Target, a helix-turn-helix DNA binding protein: MAENMHTHAARDDGEDLLTTTEAASLVRISRSTLFRAVEAGKITPLRTPGGHFRFRRSDVLAMLKVGA

Starting antibody Fv: VH: QVKLVQSGAEVKKPGASVKVSCKASGYTLTDHNIAWVRQAPGQGLEWIGEIDPKKGETNYAQKFQGRATMTADTSTSTVYMELSSLRSEDTAVYYCARTSKHFYFLKVWGQGTTVTVSS VL: DIQMTQSPSSLSASVGDRVTITCQASQDITHWLNWYQQKPGKAPKLLIYYADVLQSGVPSRFSGSGSGTDYTFTISSLQPEDIATYYCQQSFRKPYTFGGGTKVEIK

Modelled complex:
Amino acid sequence: MAENMHTHAARDDGEDLLTTTEAASLVRISRSTLFRAVEAGKITPLRTPGGHFRFRRSDVLAMLKVGA
Amino acid sequence: QVKLVQSGAEVKKPGASVKVSCKASGYTLTDHNIAWVRQAPGQGLEWIGEIDPKKGETNYAQKFQGRATMTADTSTSTVYMELSSLRSEDTAVYYCARTSKHFYFLKVWGQGTTVTVSS
Amino acid sequence: DIQMTQSPSSLSASVGDRVTITCQASQDITHWLNWYQQKPGKAPKLLIYYADVLQSGVPSRFSGSGSGTDYTFTISSLQPEDIATYYCQQSFRKPYTFGGGTKVEIK
Repeated sequence: MAENMHTHAARDDGEDLLTTTEAASLVRISRSTLFRAVEAGKITPLRTPGGHFRFRRSDVLAMLKVGA
Repeated sequence: QVKLVQSGAEVKKPGASVKVSCKASGYTLTDHNIAWVRQAPGQGLEWIGEIDPKKGETNYAQKFQGRATMTADTSTSTVYMELSSLRSEDTAVYYCARTSKHFYFLKVWGQGTTVTVSS
Repeated sequence: DIQMTQSPSSLSASVGDRVTITCQASQDITHWLNWYQQKPGKAPKLLIYYADVLQSGVPSRFSGSGSGTDYTFTISSLQPEDIATYYCQQSFRKPYTFGGGTKVEIK
């Protein structure tokens, strides 16, 4: 049947969740800059059960449109 | 400016209790957890526990479970830590510190409260 | 509880020396490690969080690295004002335990 990446991801409403590295790369900032944005409340991360950060693609891209 | 100001030094006898206060200013108390950390003379830092002032929920290190009680009074922006059944090894400086929301580091610290337990 | 083994317990170094302090966790803490500096009579000061993120206003001679169970704190060029005791702390799982500390002195 349809074995594509979307049907078995079991992710947030069909939106990919990015790792810290993927999120930082998407908007061409350092990992440290992303974490400072988290600390400042400019973006709110999600967490895996293992404690790793995940980011909604839309939230990450929205940081570019706010200009900081 | 975010500050945590603690109550003054205490001298207690073994078996007594002590209650240390920690008054928050410059932010809304219920926005962050407050941790308690102690340091015996010449020794390292020891995490005692923390309180979520919004929910009143507490977490204690096993060593302090049953002896430590943390409470919050949101109307005065103050948290308290009470330690009962004091022993000489409880002699220490007791710090309150604000736990950050996402990284759980302790950046804002009180000035410390010296508690001395002696016979 | 997660045990944090910090070494060495003390060290002496000259101004300008590279200083390295290590912490080993009893289980994987997935980068959830903070480093603090404490001077006598004062509360600890946060230097580094999440293993390698430098806190705002902290000099760039301080750095952190590591993963899994093994973490390292480095002062690239020791200064007189760096005389202090340094502590690691894991923040992966409560209780958020500290290492035993490393007293750094100038010889």

The site spans target helix residues R31, S32, F35, R36, V38 and E39, strand residues R47, G51, H52 and F53, and loop residues T44, P45, P49 and G50. Initially, heavy-chain H102 and F103 in CDR-H3 lie against target V38, P45, F35 and F53, and light-chain D52 forms a salt bridge with target R31. Numbering is sequential along each chain. All structures and changes in binding are computational predictions, not measurements.

## Mutant 1

With light-chain W32Y and Y96R, predicted affinity is much higher. W32 stacks against target R47 and F53; the smaller tyrosine keeps its hydrogen bond to the G51 backbone, rests against G51 and adds a hydrogen bond to R47. Light-chain Y49 loses its bond to target E39. Position 96 has no lasting target contact either way, so the tyrosine is the likelier contributor, though it is not tested alone. This becomes the parent sequence.

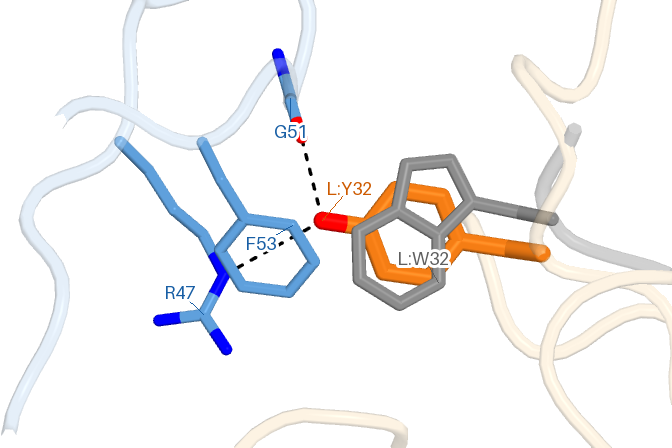
Light-chain W32Y beside target R47, G51 and F53, with the old side chain gray, the new one orange and target residues blue. In every panel, a dashed line is a polar contact in that particular model; the text goes by what most predictions agree on, which may be fewer bonds.

## Mutant 2

Light-chain T30V with F92L ranks better. Valine retains threonine's contact with target H52, replacing a hydroxyl with a methyl that may suit the ring better. Leucine only grazes target G50 and G51, whereas F92 sits against G50. Both mutations are carried forward.

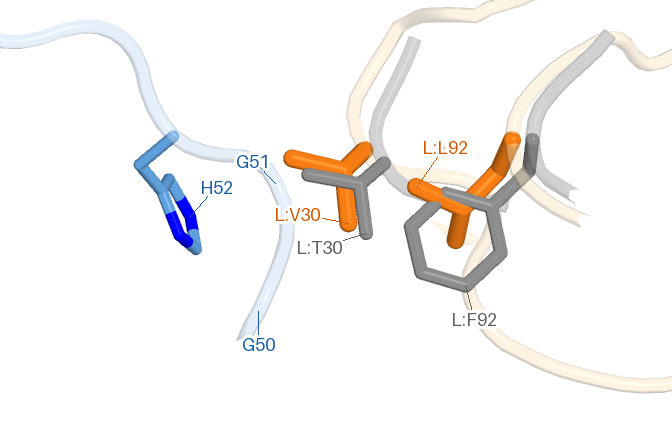
Light-chain T30V and F92L near target G50, G51 and H52.

## Mutant 3

Heavy-chain H102F with light-chain V30S is predicted to be damaging. Phenylalanine preserves histidine's contacts, including the backbone hydrogen bond to target R47, and also reaches T44. Serine gives up target H52 for a hydrogen bond to the G50 backbone, possibly a poor exchange. The parent sequence stands.

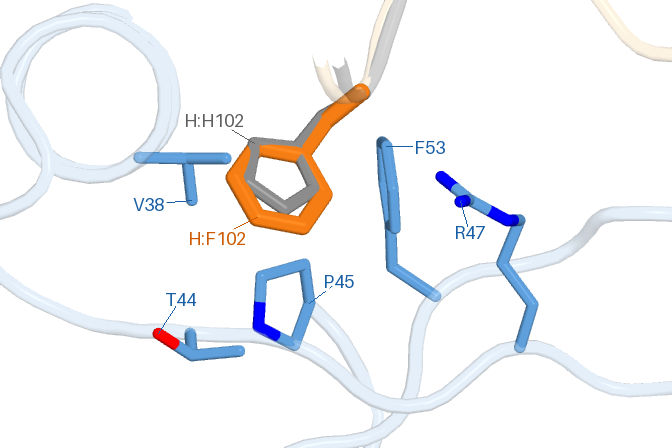
Heavy-chain H102F among target V38, T44, P45, R47 and F53.

## Mutant 4

Heavy-chain Y104D with light-chain Y32S and L54D ranks worse and is dropped. Both tyrosines hydrogen-bond to target R47, but D104 makes no steady contact despite its complementary charge, and S32 merely brushes R47 and no longer reaches G51. D54 keeps leucine's backbone hydrogen bond to target R36.

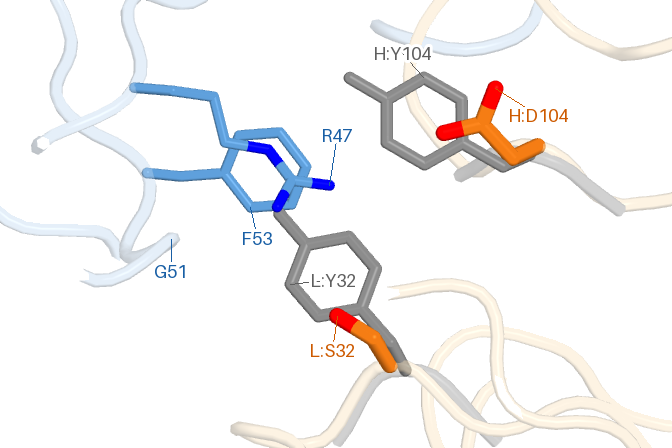
Light-chain Y32S and heavy-chain Y104D near target R47, G51 and F53.

## Mutant 5

Predicted affinity is much lower with light-chain Y49E, Y50F and L54R. In the parent sequence, which is retained, Y49 skirts target F35, R36 and E39, Y50 lies against F35 and F53, and L54 bonds through its backbone to R36. The mutant has no reliable modelled arrangement. Repulsion between E49 and target E39, or R54 and target R36, is only a possibility.

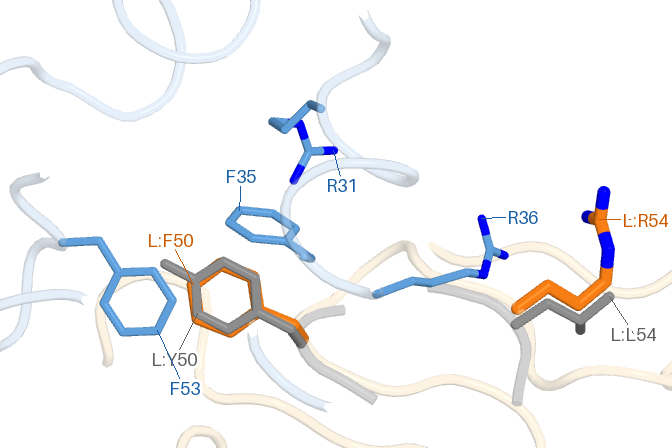
Light-chain Y50F and L54R with target R31, F35, R36 and F53.

## Mutant 6

Light-chain Y49K with L92N ranks far worse and is discarded. Both original residues touch the target only lightly, L92 at G50 and G51. The mutant cannot be placed with confidence, and the contacts do not explain the loss.

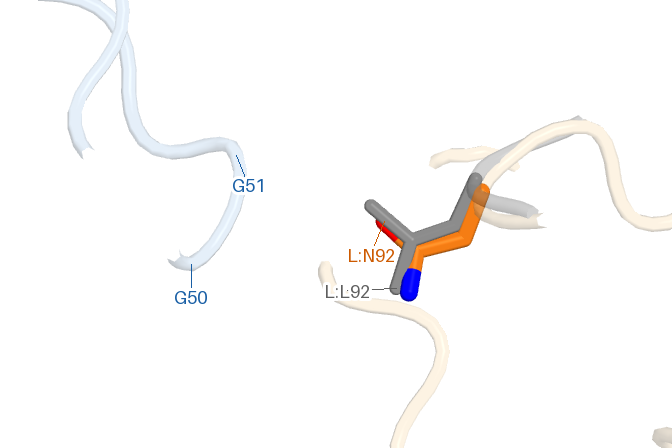
Light-chain L92N, overlaid on the parent sequence's pose, near target G50 and G51.

## Mutant 7

Heavy-chain F105K with light-chain Y49L is predicted to be severely damaging. The pair removes the ring lying against target E39 and another close by. Lysine could in principle pair with that glutamate, but no dependable complex emerges. Neither mutation is kept.

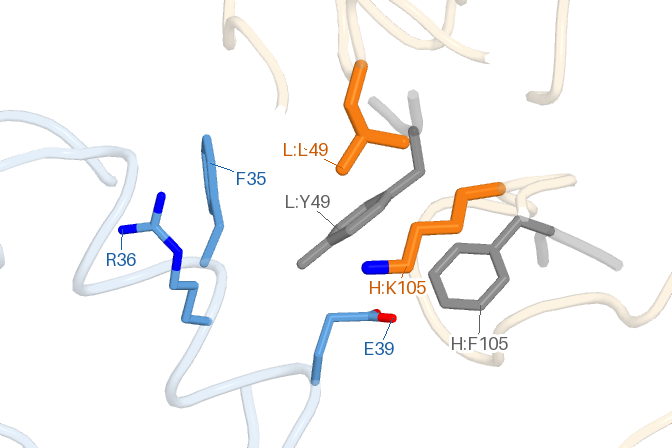
Heavy-chain F105K and light-chain Y49L near target F35, R36 and E39.

## Mutant 8

Heavy-chain T99V, Y104G and F105H give a higher predicted affinity. Histidine keeps a ring against target E39 and adds a hydrogen bond that phenylalanine cannot make. Heavy-chain S100 also bonds to E39, and light-chain Y49 settles against it. Position 99 stays off the target, while the hydrogen bonds from heavy-chain Y104 and light-chain Y32 to target R47 disappear. Better polar partners for E39 plausibly outweigh that loss. All three mutations enter the parent sequence.

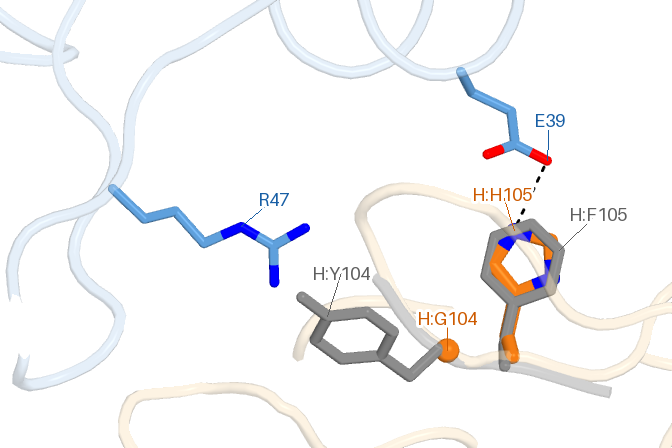
Heavy-chain F105H and Y104G with target E39 and R47.

## Mutant 9

Light-chain Y49R with L54I ranks far worse. Arginine gains a salt bridge to target E39 but brings its positive charge close to target R36. Heavy-chain S100 and H105 lose their hold on E39, and I54 lacks leucine's backbone bond to R36. The salt bridge apparently cannot compensate, and the parent sequence remains.

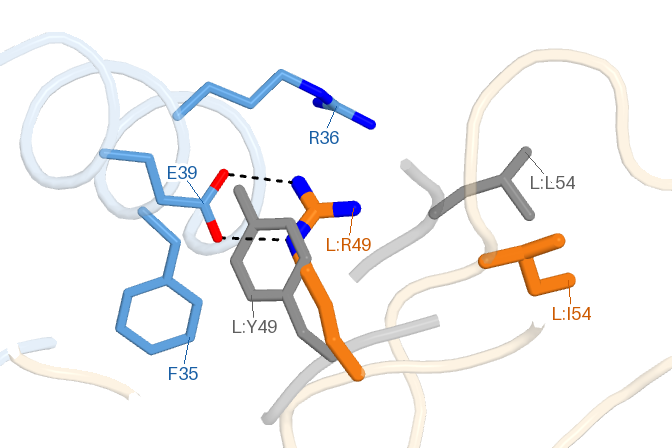
Light-chain Y49R and L54I near target F35, R36 and E39.

## Mutant 10

Heavy-chain S100G with light-chain Y50F lowers predicted affinity and is set aside. F50 meets target F35 and F53 as tyrosine does. Glycine has no hydroxyl to bond with target E39, which may account for the decline, even though heavy-chain K107 now forms a salt bridge there.

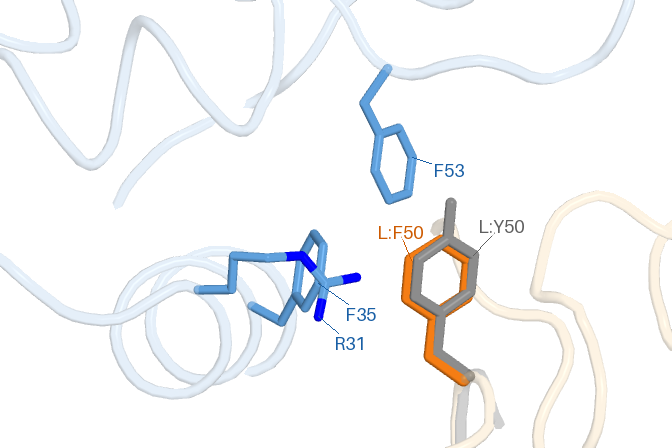
Light-chain Y50F with target R31, F35 and F53.

## Mutant 11

For heavy-chain H105Y with light-chain Y32Q, predicted affinity is much lower. Y105 still contacts and hydrogen-bonds to target E39, but heavy-chain S100 no longer does. Glutamine loses tyrosine's bond and close fit to target G51, and light-chain V53 and L54 release target R36. The interface seems to loosen in several places, and neither mutation is retained.

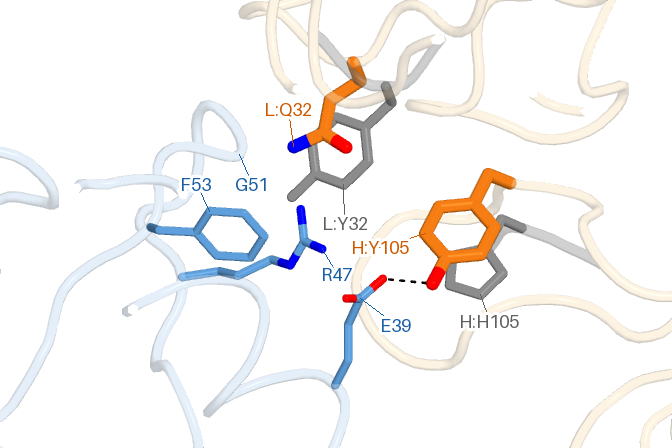
Light-chain Y32Q and heavy-chain H105Y with target E39, R47, G51 and F53.

## Mutant 12

Light-chain V30Q with L54Q is predicted to be highly damaging. The long, polar Q30 only skims target G50, G51 and H52, losing valine's snug contact with H52. Q54 loses the backbone bond to target R36. The parent sequence is unchanged.

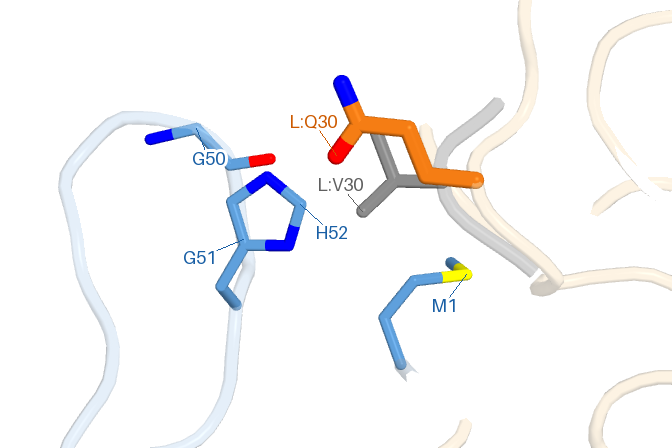
Light-chain V30Q near target M1, G50, G51 and H52.

## Mutant 13

Light-chain Y32S with Y50P ranks far worse and is abandoned. Serine again fails to reach target G51. Proline retains target F35 but not F53, which heavy-chain H102 also loses. New contacts from light-chain V53 to target S32 and light-chain R93 to the target P49 backbone appear insufficient to replace the two rings.

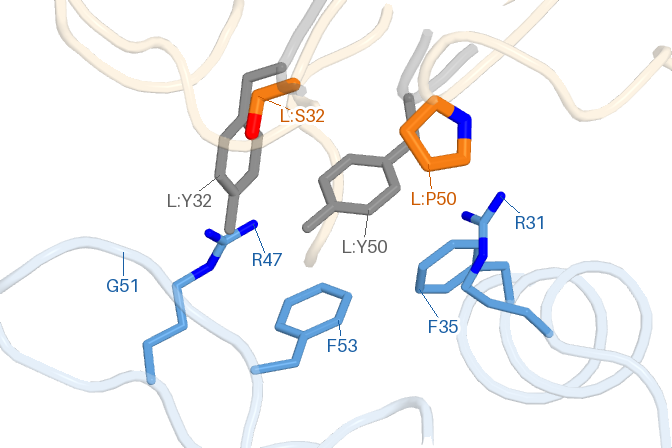
Light-chain Y50P and Y32S with target R31, F35, R47, G51 and F53.

## Mutant 14

Heavy-chain H105F with light-chain V30T and Y32W, all reversions, gives a much lower predicted affinity. F105 cannot hydrogen-bond to target E39, and heavy-chain F103 and light-chain Y49 lose contact with that residue. T30 keeps target H52 and bonds to the G50 backbone. W32 keeps G51 and adds R47 and F53, while heavy-chain H102 loses F53. Added light-chain contacts thus do not ensure a better rank, and the parent sequence stays.

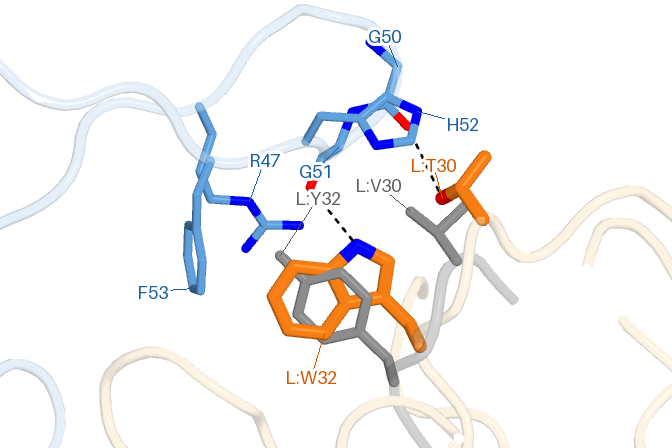
Light-chain Y32W and V30T with target R47, G50, G51, H52 and F53.

## Mutant 15

Heavy-chain H32Y and K101I with light-chain H31E are predicted to be tolerated, ranking about the same. Heavy-chain position 32 and light-chain position 31 have no persistent target contact before or after. I101 loses lysine's backbone bond to target R47 without evident net cost. The mutations are not adopted.

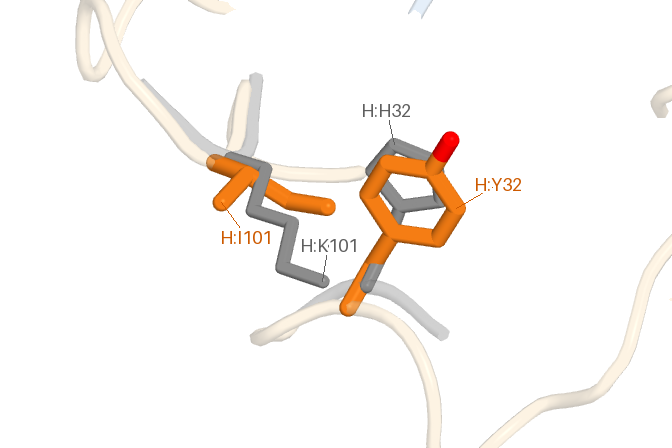
Heavy-chain K101I and H32Y, with no target residue close enough to be drawn.

## Final design

Mutant 8 is the best overall, ranking far better than the start with a confidently predicted interface. It carries heavy-chain T99V, Y104G and F105H and light-chain T30V, W32Y, F92L and Y96R.

Final sequence: VH: QVKLVQSGAEVKKPGASVKVSCKASGYTLTDHNIAWVRQAPGQGLEWIGEIDPKKGETNYAQKFQGRATMTADTSTSTVYMELSSLRSEDTAVYYCARVSKHFGHLKVWGQGTTVTVSS VL: DIQMTQSPSSLSASVGDRVTITCQASQDIVHYLNWYQQKPGKAPKLLIYYADVLQSGVPSRFSGSGSGTDYTFTISSLQPEDIATYYCQQSLRKPRTFGGGTKVEIK

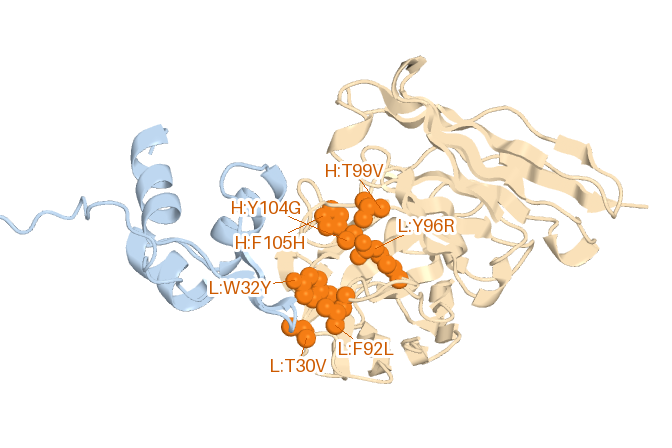
The final complex, with the target pale blue, the binder pale orange and side chains that differ from the start as orange spheres.

Because mutations always come in groups, individual preferences are inferences. The predictions favor rings at heavy-chain H102 and F103 and light-chain Y50 over the hydrophobic patch of target F35, V38, P45 and F53. Around target E39 they favor uncharged hydrogen-bond donors, heavy-chain S100 and H105, flanked by light-chain Y49. The target's G51–H52 segment suits tyrosine at light-chain 32 and a compact, nonpolar valine at light-chain 30. The target's arginines are met by the light-chain D52 salt bridge to R31 and by backbone bonds from light-chain L54 to R36 and heavy-chain H102 to R47, while heavy-chain 104 can do without a side chain.

The predictions disfavor polar residues at light-chain 30, serine, glutamine or tryptophan at light-chain 32, and trading the hydrogen bonds around target E39 for a salt bridge. Every mutant that replaces light-chain Y49, Y50 or L54 ranks worse, and for Y49, a framework residue, the predicted loss is always large.